The target was the oligopeptide transport ATP-binding protein OppF.

Target sequence: MTETLLEVEGLTRRFGSGRNVVTAVKDVSFTLARGEILAVVGESGSGKSTLARLILRLLPPTAGSIRFAGLGDITRLQGHKLRPFWQHVQAIFQDPFATFNQFFTVRRFLERSLGILDNPPEGREREEAISAALRAVGLEPSDVLMKWPHQLSGGQRQRLMIARALLLRPKLVIADEPTSMLDASLRVTVLNLLADLRREHEVSILFITHDLGQAFYLADRLLVMYRGEVVEHGPIEAVLSAPQHPYTQRLLADVPRLGSGRPKMTSPDRWAPRRVPAGE

Starting minibinder sequence: DKEKYLKFFFYDDLIFYLMYEDYIDEDDLKEMAELVKNSIGADKEESEKLDKKYEKIMEKIEKKYDEDEQ

All structures described here, and all gains, losses and ties in binding, were computed rather than measured.

Trial 1 made D12T and D13N in helix 2 of the starting design, the initial baseline. Binder Asp12 had formed a hydrogen bond with target Ser113 and a salt bridge with Arg164, while binder Asp13 hydrogen-bonded to target Asn101. Predicted binding was far weaker, and the pair was dropped. The variant could not be placed reliably on the target. Removing neighboring carboxylates may have disrupted this polar patch, but neither mutation could be blamed alone.

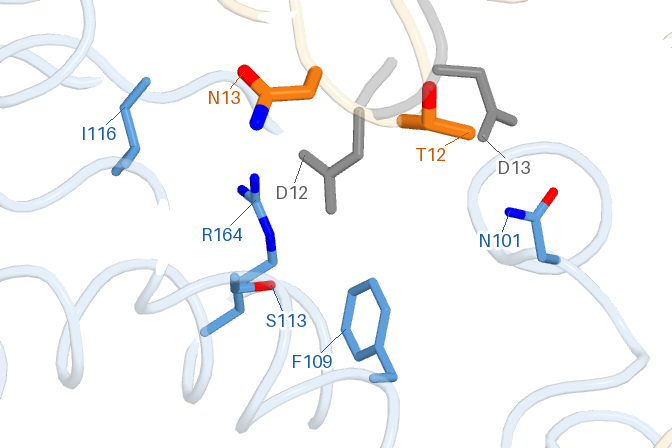
D12T and D13N overlaid on the baseline pose, with old side chains in gray, new ones in orange, and target residues including Asn101, Ser113 and Arg164 in blue. Only one of the repeated predictions is pictured each time, with dashes for its possible hydrogen bonds; a bond that most other predictions lack is treated as absent in the text.

Trial 2 combined K7V in helix 1 with K37F in helix 3. Neither lysine had kept a steady contact with the target. The mutations were expected to reduce affinity greatly and were discarded. No dependable bound structure emerged, and the contacts did not explain the loss. Trading charged side chains for hydrophobic ones may have disturbed the binder's own fold.

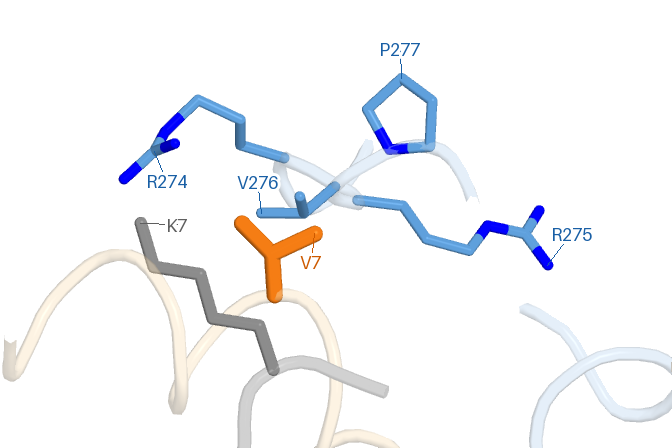
K7V overlaid on the baseline pose, near target Arg274, Arg275, Val276 and Pro277.

Trial 3 introduced F8V in helix 1 and A42G in a loop. Binder Phe8 had no lasting target contact, and Ala42 only grazed target His150. Predicted binding became much weaker, so the baseline stood. The binding geometry was uncertain. A smaller side chain at position 8 could have loosened internal packing, or glycine could have made the loop too flexible.

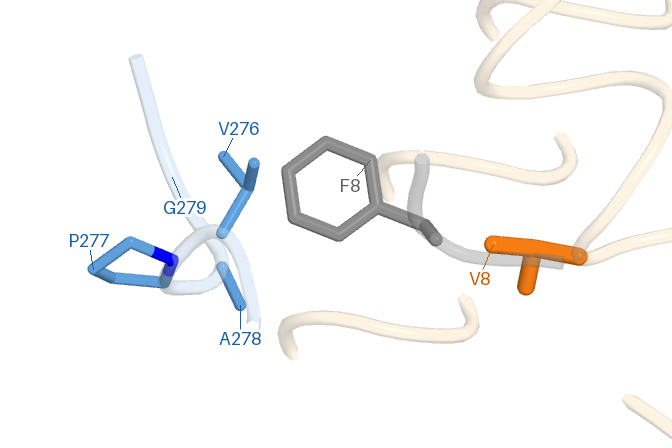
F8V overlaid on the baseline pose, near target Val276, Pro277, Ala278 and Gly279.

Trial 4 made D51R and D66E in helix 4. Binder Asp51 had rested against target Phe103 and Phe104 and formed a salt bridge with Arg108; binder Asp66 had no regular partner on the target. The pair was expected to enhance affinity and entered the baseline. Arg51 retained the phenylalanine contacts and lay against target Arg108 despite their like charges. Binder Glu55 gained contact with target Phe104, while binder Glu66 stayed unengaged. Arginine's longer chain may have covered the aromatic patch well enough to offset the repulsion, although its effect was not isolated.

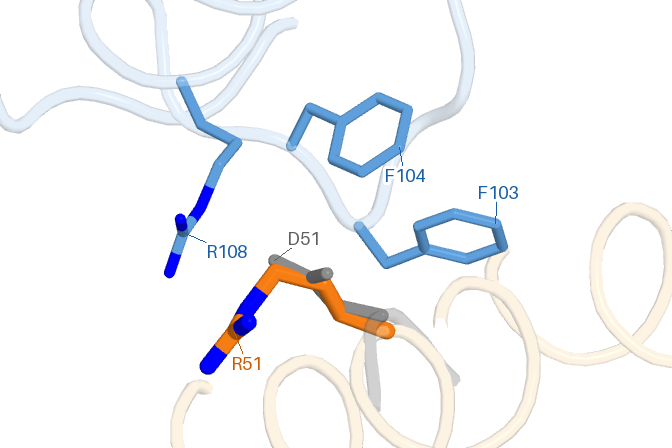
D51R beside target Phe103, Phe104 and Arg108.

Trial 5 paired V36S in helix 3 with M58H in helix 4. Binder Val36 had touched target Phe103, and binder Met58 had leaned on target Arg112. Predicted binding was stronger, and both mutations were carried forward. Ser36 only brushed target Asn101, as His58 did target Arg112. Elsewhere, binder Phe10 reached target Phe97, and binder Tyr11 gained backbone hydrogen bonds with target Ala98 and Thr99 while leaving Arg164. Binder Glu55 lost its contact with target Phe104. Since the new side chains touched so little, the benefit may have come from a change in how the binder sat.

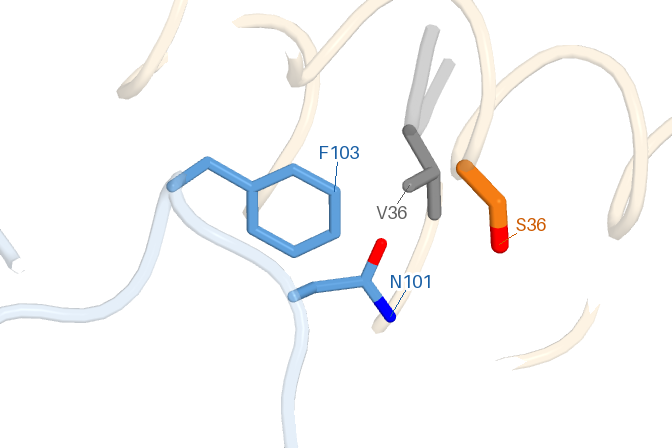
V36S beside target Asn101 and Phe103.

Trial 6 tested F10N, in the loop before helix 2, with E69Q in helix 4. Binder Phe10 had lain along the target stretch from Phe97 to Asn101, whereas binder Glu69 made no steady contact. These changes were expected to enhance affinity, and the variant became the baseline. Asn10 stayed against target Ala98, Thr99 and Phe100 and hydrogen-bonded to Asn101; binder Gln69 remained free of the target. Binder His58 gained a hydrogen bond to target Arg112, although binder Tyr11 lost its backbone bond to target Thr99. A small amide plausibly suited this partly polar stretch better than a ring, but the credit belonged to the pair.

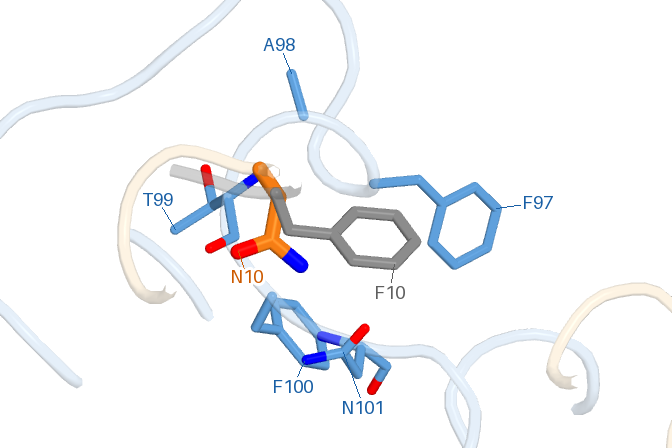
F10N along target Phe97, Ala98, Thr99, Phe100 and Asn101.

Trial 7 made I15L and L18A in helix 2, where both original side chains had nestled against target Leu58 and Trp86. Predicted binding weakened, and neither mutation was kept. Leu15 and Ala18 still met target Trp86 but no longer reached Leu58. Binder Tyr11 also shifted, gaining a hydrogen bond to the backbone of target Val89 and losing the one to Ala98. Altered branching and a shorter side chain probably left the hydrophobic patch less well covered.

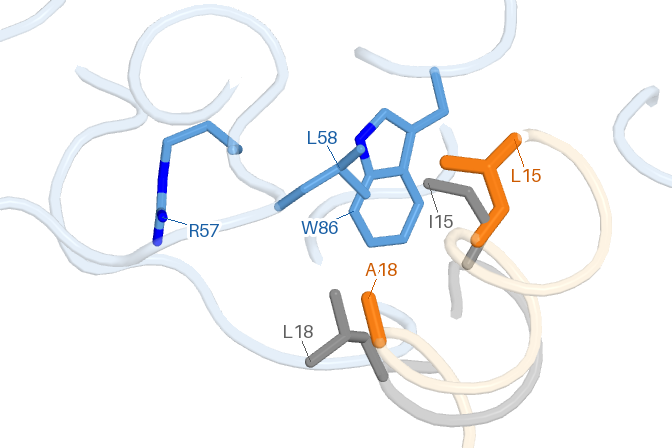
I15L and L18A beside target Arg57, Leu58 and Trp86.

Trial 8 combined M19Y in helix 2 with S47K in helix 4. Binder Met19 had fitted against target His80, Arg83 and Trp86, with its backbone hydrogen-bonded to His80. Binder Ser47 had touched target Phe103 and Trp148. The combination was expected to reduce affinity and was set aside. Both new side chains kept those neighbors, but the backbone bond disappeared, as did the contact of binder Tyr20 with target His80 and the salt bridge from binder Glu55 to target Arg112. A rigid ring may have fitted less easily than methionine, or the longer lysine may have nudged helix 4.

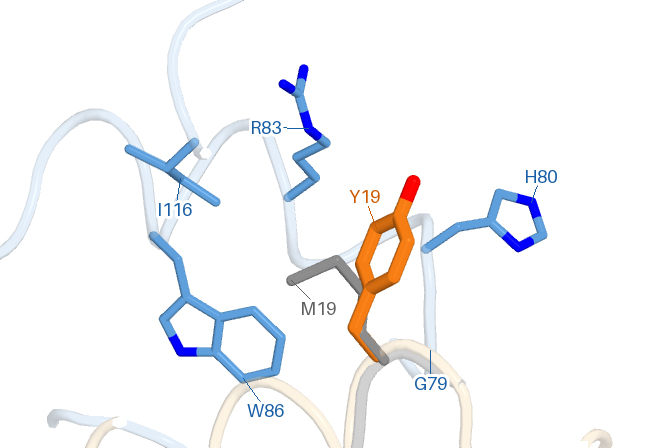
M19Y among target His80, Arg83, Trp86 and Ile116.

Trial 9 introduced N10T and D13H. Binder Asn10 and Asp13 had both hydrogen-bonded to target Asn101, and the former also lay against target Ala98, Thr99 and Phe100. The result was weaker predicted binding, leaving the baseline unchanged. Thr10 preserved the packing and His13 skimmed target Asn101, but neither hydrogen-bonded to it. The bond from binder His58 to target Arg112 was also lost. This suggested that target Asn101 needed well-aligned polar partners more than simple proximity.

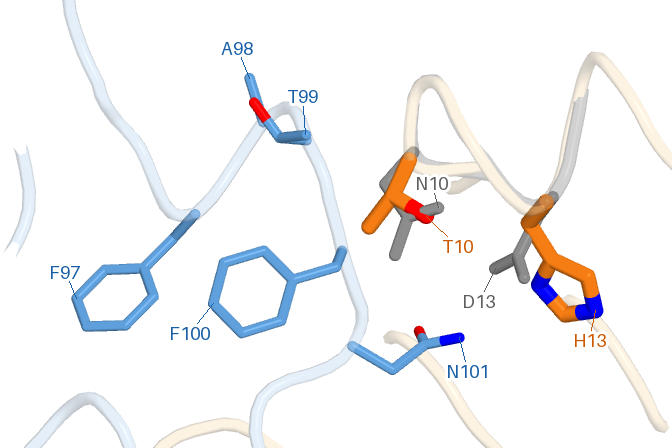
N10T and D13H along the target stretch from Phe97 to Asn101.

Trial 10 made S39Y in helix 3 and E55M in helix 4. Binder Ser39 had touched target Phe103, and binder Glu55 had formed salt bridges with target Arg108 and Arg112. Predicted binding was far weaker, and the pair was rejected. Tyr39 added a hydrogen bond to the backbone of target Gln102, and Met55 settled against target Phe104 and Arg112. However, the salt bridges were gone, along with hydrogen bonds from binder Asn10 and Asp12 to target Asn101 and Thr99. The new contacts apparently could not make up for the lost charge pairing and the disturbance around helix 2.

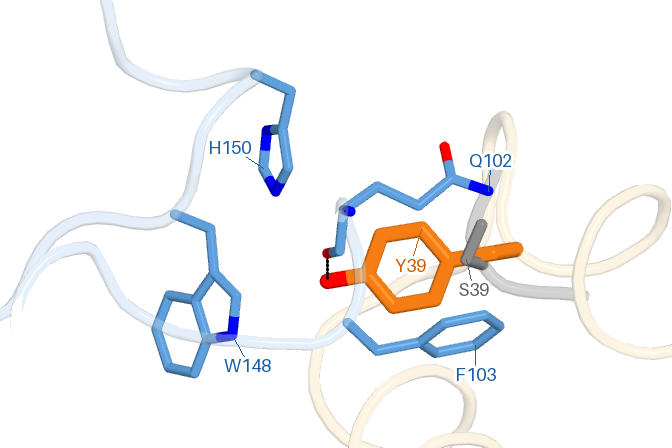
S39Y near target Gln102, Phe103, Trp148 and His150.

Trial 11 paired M19Y with R51I. Binder Met19 had contacted target His80, Arg83 and Trp86, while binder Arg51 lay over target Phe103 and Phe104 near Arg108. The mutations were expected to reduce affinity sharply and were not retained. No trustworthy arrangement of the complex was obtained. Because M19Y had cost less alongside S47K, suspicion fell on isoleucine, which is shorter than arginine and less favorable in a helix, though a joint effect remained possible.

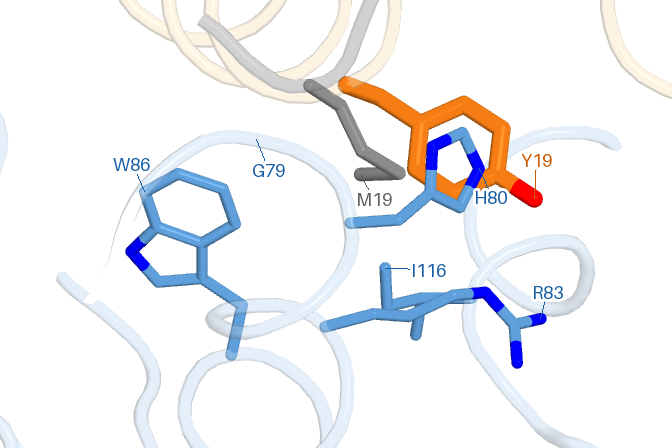
M19Y overlaid on the baseline pose, near target His80, Arg83 and Trp86.

Trial 12 tested D12F and I15V in helix 2. Binder Asp12 had a salt bridge with target Arg164 and lay against Thr99, sharing a backbone hydrogen bond with it. Binder Ile15 had touched target Leu58 and Trp86. Predicted binding was essentially unchanged, and the baseline was retained. Phe12 kept the backbone bond and exchanged the salt bridge for packing against target Arg112 and Ser113, while Val15 reached only target Trp86. The salt bridge thus appeared replaceable, perhaps because aromatic packing balanced the losses.

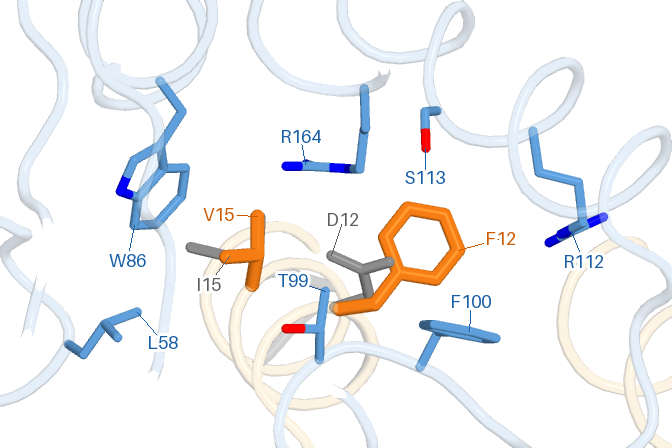
D12F and I15V with target Leu58, Trp86, Thr99, Arg112, Ser113 and Arg164.

Trial 13 combined N10F, restoring the starting residue, with Y65L in helix 4. Binder Asn10 had lain along target Ala98 to Phe100 and hydrogen-bonded to Asn101; binder Tyr65 had rested on target His80. Much weaker predicted binding ruled the variant out. Phe10 touched target Phe97, Phe100, Asn101 and Gln102 without that hydrogen bond, and binder Leu65 made no steady contact. Binder Asp12 also lost its hold on target Thr99. This agreed with a preference for asparagine at position 10, and the size of the drop suggested that Tyr65 mattered too.

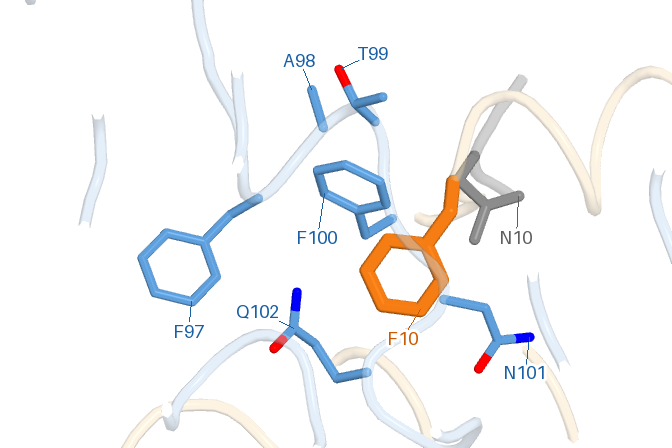
N10F along the target stretch from Phe97 to Gln102.

Trial 14 made M19L and E55P. Binder Met19 had sat against target His80, Arg83 and Trp86, and binder Glu55 had paired with target Arg108 and Arg112. The changes were expected to reduce affinity greatly and were dropped. Leu19 kept the backbone bond to target His80 but packed only against Arg83 and Trp86, while binder Pro55 had no stable target contact. Hydrogen bonds from binder Asn10 and Asp12 to target Asn101 and Thr99 also vanished. Besides removing the salt bridges, proline probably distorted helix 4, although leucine may have shared the cost.

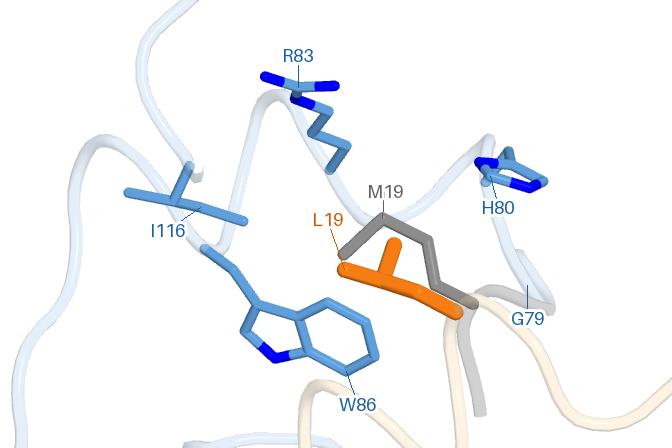
M19L among target Gly79, His80, Arg83 and Trp86.

The best design overall came from trial 6 and carried F10N, V36S, D51R, M58H, D66E and E69Q. Its predicted binding was far stronger than that of the starting design, and its interface was modelled with confidence.

Final sequence: DKEKYLKFFNYDDLIFYLMYEDYIDEDDLKEMAELSKNSIGADKEESEKLRKKYEKIHEKIEKKYEEDQQ

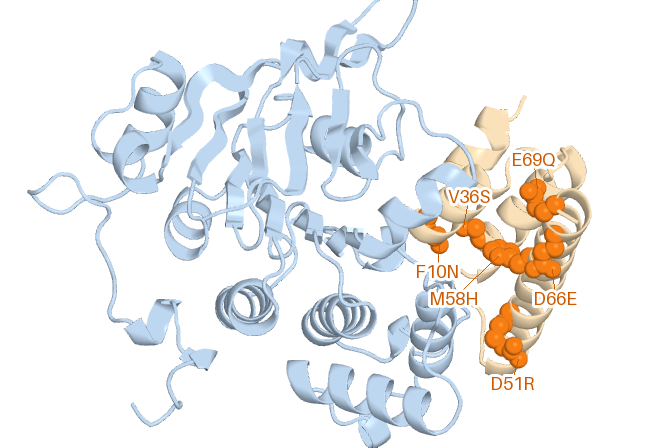
The whole final complex, with the target in pale blue, the binder in pale orange and side chains that differ from the start as orange spheres.

The predictions favored a binder that met target Asn101 with hydrogen-bonding side chains, Asn10 and Asp13, and bonded to target Ala98 and Thr99 through its backbone at positions 11 and 12. Binder Tyr11, never varied, lay against target Leu56, Leu58, Ala91 and Phe93, while position 12 accepted aspartate or, alongside I15V, phenylalanine. Sizeable aliphatic side chains at binder Ile15 and Leu18 suited target Leu58 and Trp86. Around target His80, the preferred binder residues were flexible Met19 and aromatic Tyr65.

Along helix 4, the predictions favored long Arg51 over target Phe103 and Phe104, acidic Glu55 between target Arg108 and Arg112, and polar His58 beside the latter, with small residues at binder positions 36, 39 and 47. They disfavored tyrosine at 19 or 39, alanine at 18, isoleucine at 51, loss of the acids at 13 or 55, and the tested changes at 7, 8, 37 and 42, despite those positions having little or no target contact. Because every trial changed a pair of residues, each single-position preference remained an inference.